Designing a nanobody against Crk-like protein

How can a nanobody cover exposed aromatic and aliphatic side chains closely enough to displace water, without leaving polar groups buried and unpaired? That is the problem posed by this site on Crk-like protein. The structures and outcomes here all come from computation, and no binding has been measured.

Target: GSSGSSGPLPSTQNGPVFAKAIQKRVPCAYDKTALALEVGDIVKVTRMNINGQWEGEVNGRKGLFPFTHVKIFDPQNPDENESGPSSG

Starting nanobody: QVQLQESGGGLVQPGGSLRLSCAASGSNFELLAMGWYRQAPGKQREQVATIIFGVIPLYADSVKGRFTISRDNAKNTVYLQMNSLKPEDTAVYYCNAIYRRPDGGVYESWGQGTQVTVSS

Predicted complex (target, then binder):
């Protein structure tokens, strides 16, 4: 039997933006608004302020983080670009 | 390290349009965001539009629906299309870039500014 090619995408594309932490962030203990990040954390981004202070969630923890510590990724291809260049 | 070259400013009548361009150049950097700010005489500089790479563009409320920021990824260039210009849009417009260097540090560059004057 033929495998059907996928047709047009489903009608709903409303979802949170996901990003992968590329820099560790250790906020001060008294800064209750800051989100701690470890390299490789998957951040669910819930708000993108124009000033670059984004709001998101990691492992059930919510807080603010600078956009420069994460990289937006395509959730359909989370692992496809793991083949990096040879070590230099 | 990142240098920004702006163009496209000028004098225009109310209701008119202008398109600003800003090209980022340099070596050994990764652009994270580019955007436009403006400063009118006697006022504080304000953010107008920002494009963070991989994200939809963001705009100040005062320009939503009239200004459009876009980018040419192949050339590290952003454009600001300004339509339905009003006299209150008169200002020096500055290009801004946020970038990362190989040391992992995050840096900011500004253009020299381009004058936009909306007057009849």
């Amino acid at each position: 039997g033929s495998s059907g090619s996928s047709g047009p995408l489903p009608s709903t594309q409303n979802g949170p933006v996901f990003a992968k932490a590329i820099q560790k962030r250790v906020p001060c203990a008294y800064d209750k608004t800051a989100l701690a990040l470890e390299v490789g954390d998957i951040v669910k981004v819930t708000r993108m302020n124009i000033n670059g202070q984004w709001e998101g969630e990691v492992n059930g923890r919510k807080g603010l983080f600078p956009f420069t510590h994460v990289k937006i990724f395509d959730p359909q291809n989370p692992d496809e670009n793991e083949s990096g260049p040879s070590s230099g | 390290q990142v240098q920004l070259q702006e163009s496209g400013g000028g004098l225009v009548q109310p209701g008119g349009s202008l398109r600003l361009s800003c090209a980022a150049s340099g070596s050994n950097f990764e652009l994270l965001a580019m955007g436009w700010y403006r400063q009118a005489p006697g006022k504080q500089r304000e953010q107008v539009a920002t494009i963070i790479f991989g994200v939809i563009p963001l705009y100040a409320d005062s320009v939503k629906g009239r200004f459009t920021i876009s980018r040419d990824n192949a050339k590290n260039t952003v454009y600001l299309q300004m339509n339905s210009l009003k006299p209150e849009d008169t200002a020096v417009y500055y290009c801004n870039a946020i970038y990362r260097r190989p040391d992992g540090g995050v840096y900011e560059s500004w253009g020299q500014g381009t004058q936009v004057t909306v007057s009849s």

Numbering runs sequentially along each chain, with no antibody scheme. At the start, binder L32 and A33 in CDR1, I52 in CDR2 and I98 in CDR3 surround target F67, on a helix. CDR2 also covers target M48, I50, W54 and I72, while framework Q47 hydrogen-bonds to the backbone of target I50. In CDR3, V106 lies against target T68, and R100 hydrogen-bonds to target Q23 and the T68 backbone. All substitutions are in the binder, and each variant is compared with the template, the best design so far.

Q: What does L32F/I52N do?

A: The variant scores below the template, and the model cannot place it reliably. Binder L32 lay against target F67 and T68, and binder I52 against target W54 and F67. Phenylalanine may crowd the first spot, or a polar amide may suit the second poorly.

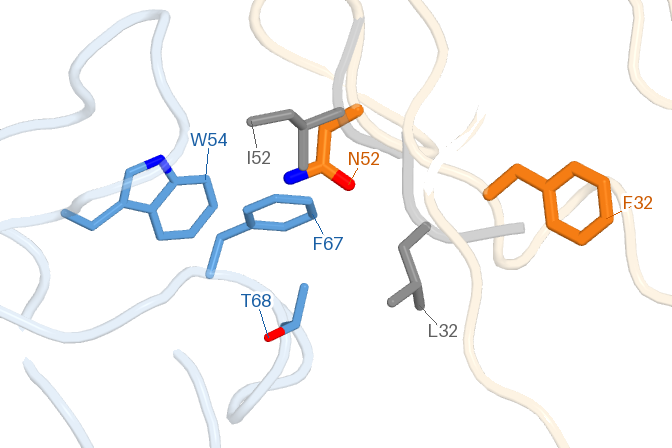
L32F/I52N laid onto the template's pose near target W54, F67 and T68, with old side chains gray, new ones orange and target residues blue. These views use one predicted model apiece and draw its polar contacts as dashes; the discussion ignores those that don't recur across predictions.

Q: How does I52V/G54Q fare?

A: It is far more likely to bind, by the model, and becomes the template. Binder V52 keeps the contacts with target W54 and F67, while Q54 has no steady partner where glycine grazed target I72. The pose shifts: binder V55 leaves target M48 and I72, and binder F53 settles against target W54, F67 and V70. Engaging that ring plausibly explains the gain.

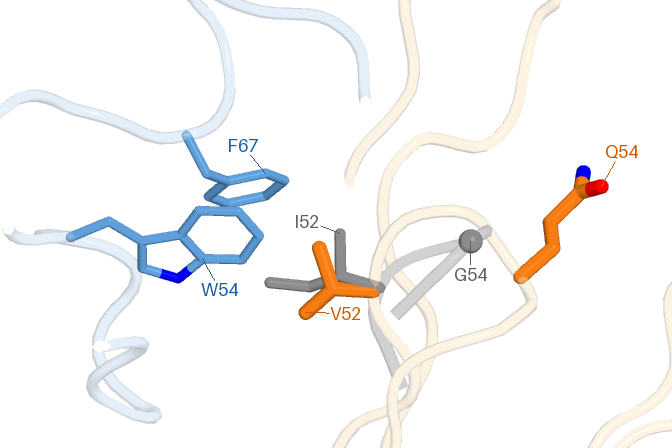
I52V/G54Q near target W54 and F67, with the old binder laid onto the new pose.

Q: What happens with the reversal Q54G?

A: It scores far below the template, with no dependable pose. Binder Q54 therefore matters alongside V52, despite lacking a steady target contact. Glycine may leave CDR2 too flexible to present F53.

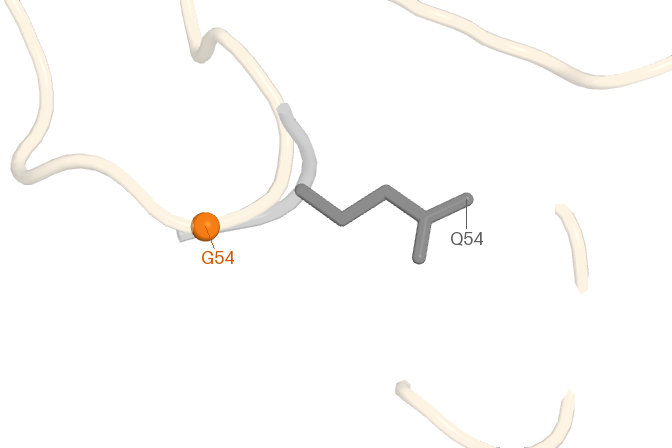
Q54G laid onto the template's pose, with no target residue close enough to draw.

Q: What follows from I56D/R100M?

A: Predicted binding becomes far less likely, and no reliable pose emerges. Binder I56 covered target M48 and I72, an unwelcoming place for a carboxylate. Methionine also lacks the side-chain donors with which binder R100 can reach the target T68 backbone. Either could be responsible.

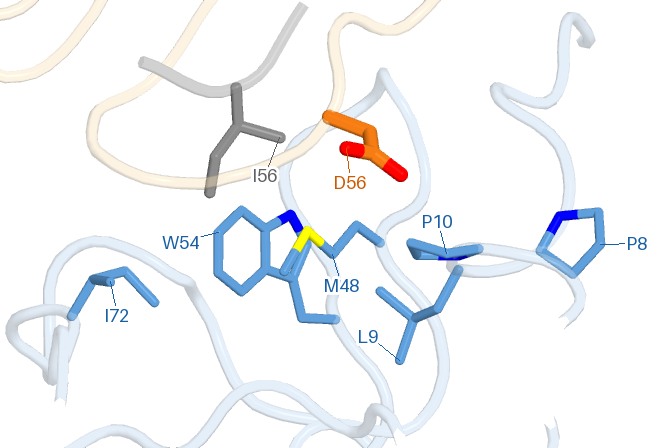
I56D laid onto the template's pose, near target M48, W54 and I72.

Q: Where does V52G/R100L land?

A: Far below the template, without a trustworthy pose. Glycine removes the binder side chain resting on target W54 and F67, and leucine cannot replace arginine's hydrogen bond to target T68. The two costs cannot be separated.

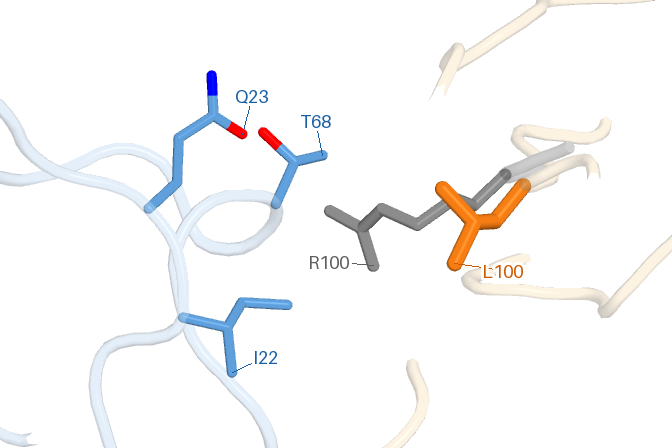
R100L laid onto the template's pose, near target I22, Q23 and T68.

Q: What is the effect of L32E/F53L?

A: By the model, this variant is far less likely to bind. Binder E32 only brushes target F67 and T68, where leucine sat firmly. Binder L53 keeps target W54, F67 and I72 but loses V70. Both changes thin the nonpolar contact, which probably accounts for the drop.

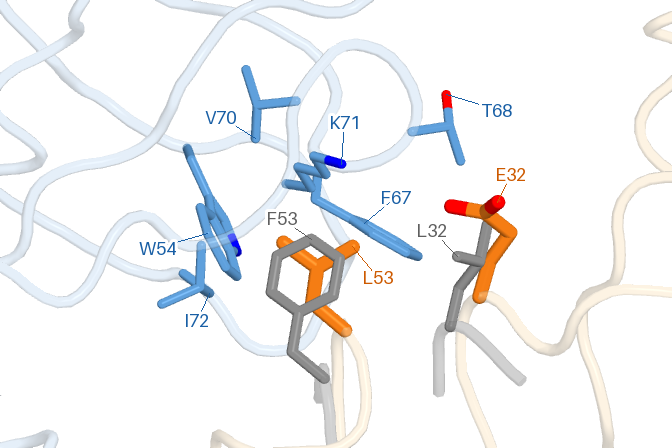
L32E/F53L near target W54, F67, T68, V70 and I72.

Q: How does P57R compare?

A: It scores above the template and is carried forward. Neither residue at this CDR2 position touches the target steadily, so contacts do not explain the gain. Releasing proline's backbone constraint or adding positive charge might contribute.

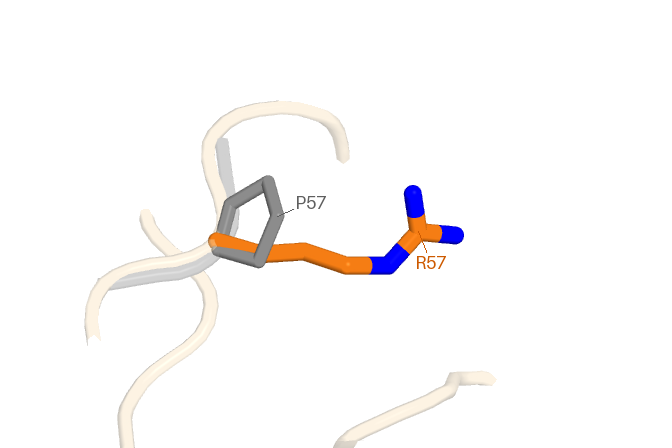
P57R, with no target residue close enough to draw.

Q: What comes of Y59L/V106A?

A: The model finds it less likely to bind. Binder position 59 still grazes target I50, and binder A106 still meets target T68. Binder Q47 gains a hydrogen bond to the backbone of target N51, but binder L32 loses target T68 and binder F53 loses target V70. The lost packing may outweigh the new bond.

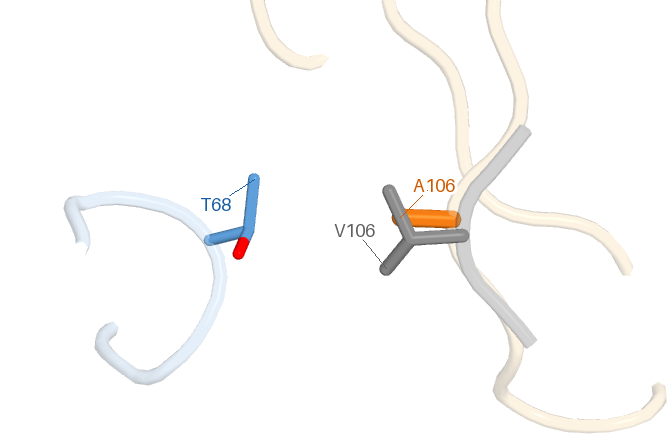
V106A beside target T68.

Q: What does V52F/I56Y do?

A: It scores above the template and replaces it. Binder F52 retains target W54 and F67 and extends to the target's loop residues I50 and G52. Binder Y56 adds target V17 to M48 and I72. The pose shifts, and binder L32 gains contact with target F67. The larger rings seem to cover more nonpolar surface, though this variant cannot apportion the credit.

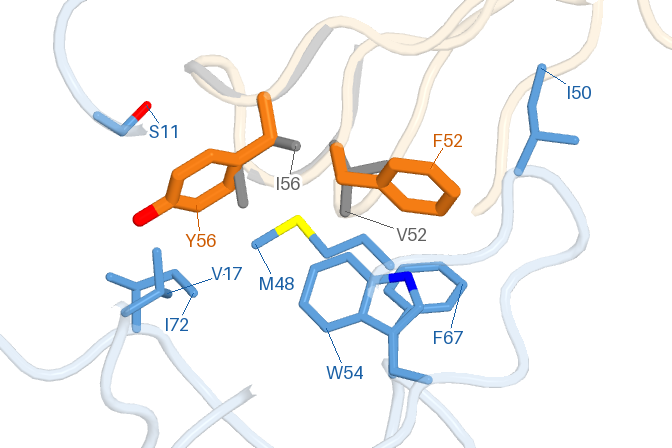
V52F/I56Y near target V17, M48, I50, W54, F67 and I72, with the old binder laid onto the new pose.

Q: How does F53Y/V106T fare?

A: It falls far below the template. Binder Y53 keeps target W54, F67 and I72, but trades packing on target V70 for a hydrogen bond to its backbone. Binder T106 still lies against target T68. Each substitution adds a hydroxyl at a packed position, and shedding its water may cost more than the bond repays.

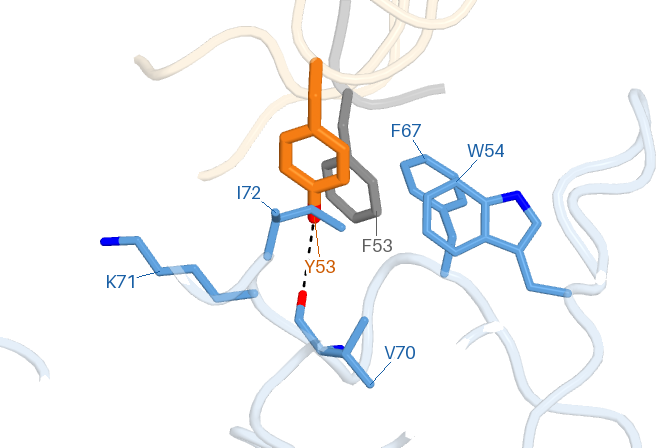
F53Y near target W54, F67, V70 and I72.

Q: What happens with F53Y/Y56T?

A: Binding is far less likely, by the model. In a shifted pose, binder Y53 hydrogen-bonds to the backbones of target F67 and V70, and binder E30 forms a salt bridge with target K71. However, Y53 no longer packs against V70, and binder T56 keeps only target M48, giving up V17 and I72. The polar gains apparently cannot replace that coverage.

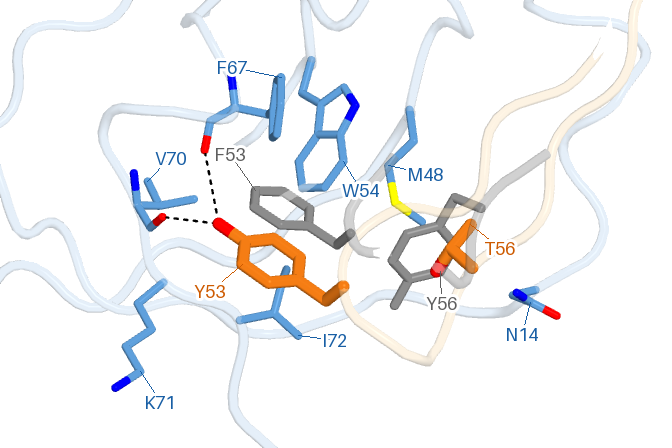
F53Y/Y56T near target M48, W54, F67, V70, K71 and I72.

Q: What is the effect of F29K?

A: It scores about level with the template, which is retained. The pose shifts, but neither side chain at this CDR1 position holds a steady target contact, which probably explains the tolerance for charge.

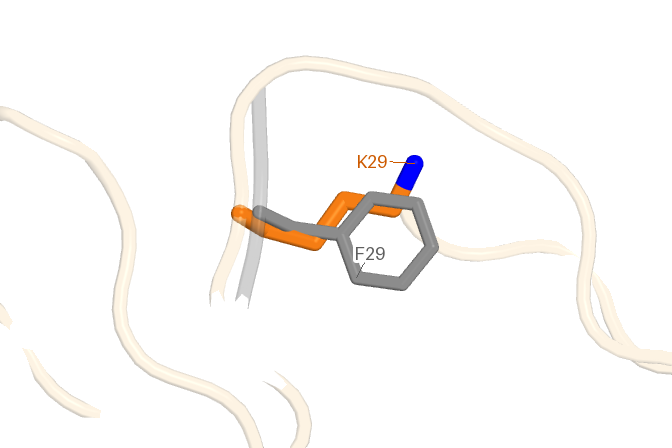
F29K, with the old binder laid onto the new pose and no target residue close enough to draw.

Q: Where does N28T/F52I land?

A: Below the template. Binder position 28 has no steady partner before or after. Binder I52 keeps target W54 and F67 but no longer reaches target I50 and G52, making the lost ring the likelier cause.

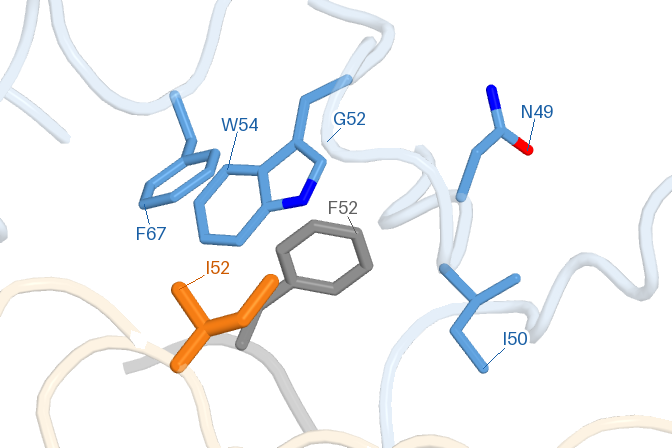
F52I near target I50, G52, W54 and F67.

Q: What follows from L32W/V106T?

A: The variant is far less likely to bind, by the model, and has no convincing pose. Binder L32 and V106 both rested on target T68, with L32 also on target F67. Tryptophan may be too bulky here, and threonine makes the second contact more polar.

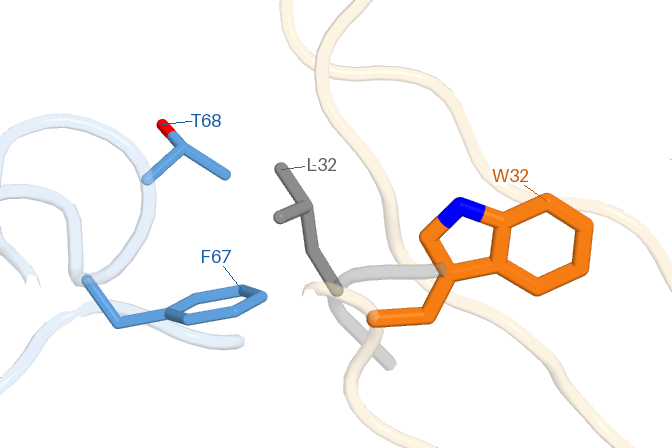
L32W near target F67 and T68.

Q: How does F52I/F53L compare?

A: It scores far below the template. Binder I52 loses target I50 and G52, and binder L53 loses target V70, although binder Y56 picks up target Q13. The drop exceeds that of N28T/F52I, suggesting that the ring at 53 contributes in its own right.

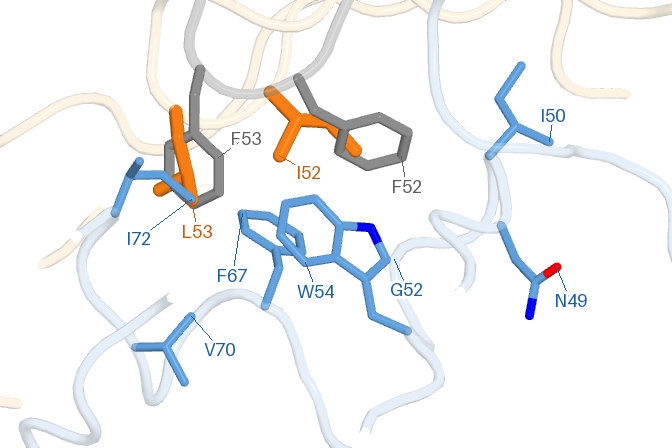
F52I/F53L near target I50, G52, W54, F67, V70 and I72.

Q: What comes of F52L/G104M?

A: The model rates binding as far less likely. Binder L52 holds target W54 and F67 but misses target I50 and G52, and binder F53 slips off target V70. In CDR3, M104 merely skims target I22 and Q23, where glycine had no steady contact. Lost CDR2 packing is a plausible cause, though replacing glycine could also strain CDR3.

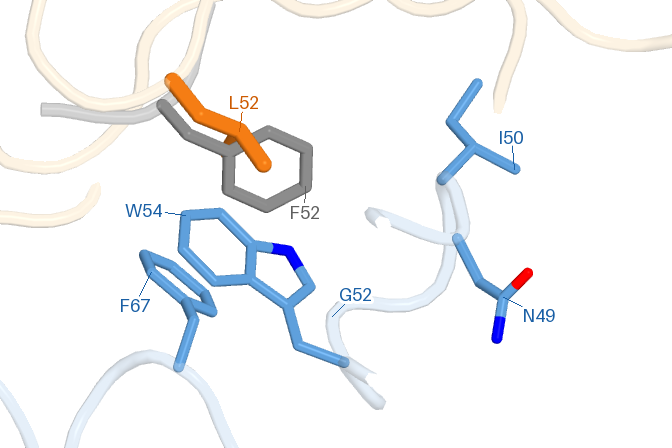
F52L near target I50, G52, W54 and F67.

Q: What does L32W/F52S do?

A: It scores far below the template, and its placement is uncertain. Binder L32 and F52 both bordered target F67. Tryptophan may overfill one side, while small, polar serine would leave target W54 and its neighbours poorly covered.

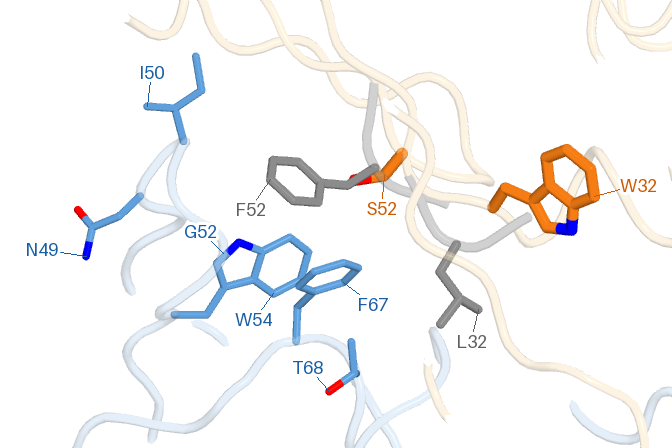
L32W/F52S laid onto the template's pose, near target I50, G52, W54, F67 and T68.

Q: How does T50F/I98T fare?

A: It is far less likely to bind, by the model. Binder F50 presses on target I50, which threonine only grazed, and binder T98 still meets target F67. The pose shifts, bringing binder Q47 against target N51 and drawing binder F53 off target V70. The new ring may displace CDR2, or threonine may be too polar for target F67.

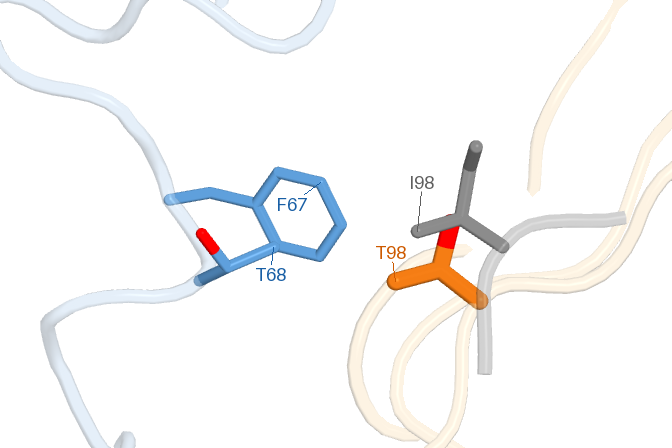
I98T near target F67 and T68.

The best design overall is the template established by V52F/I56Y. It differs from the start by I52F/G54Q/I56Y/P57R and scores far above it, with a confidently predicted interface.

Final nanobody: QVQLQESGGGLVQPGGSLRLSCAASGSNFELLAMGWYRQAPGKQREQVATIFFQVYRLYADSVKGRFTISRDNAKNTVYLQMNSLKPEDTAVYYCNAIYRRPDGGVYESWGQGTQVTVSS

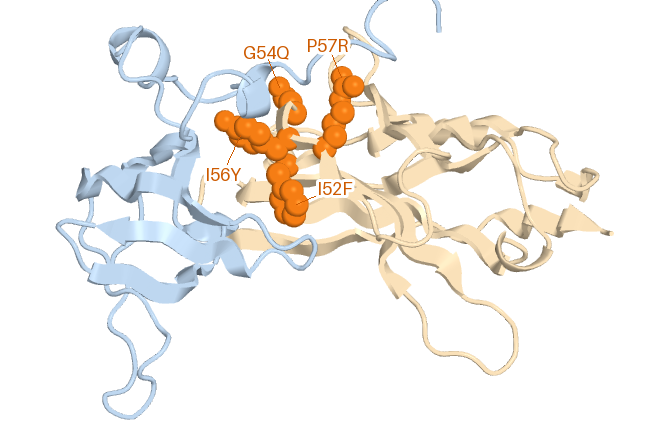
The whole final complex, with the target pale blue, the binder pale orange and side chains that differ from the start as orange spheres.

The predictions favor broad nonpolar coverage of target W54, F67 and their neighbours, led by three CDR2 rings. Binder F52 reaches target I50 and G52, binder F53 reaches target V70 and I72, and binder Y56 spans target V17, M48 and I72. Binder Q54 and R57 are also favored, without steady target contacts.

Around this core, the best design keeps binder L32, A33, I98 and V106 as modest nonpolar side chains against target F67 or T68, and binder L58 against target M48 and I50. Binder Q47 and R100 supply hydrogen bonds to the target backbone.

The predictions disfavor variants with bulk or charge at binder position 32, smaller side chains replacing the CDR2 rings, added polarity at packed positions, or loss of R100, although these changes were tested only in pairs. New hydrogen bonds and a salt bridge do not rescue any variant in which binder position 53 stops packing against target V70.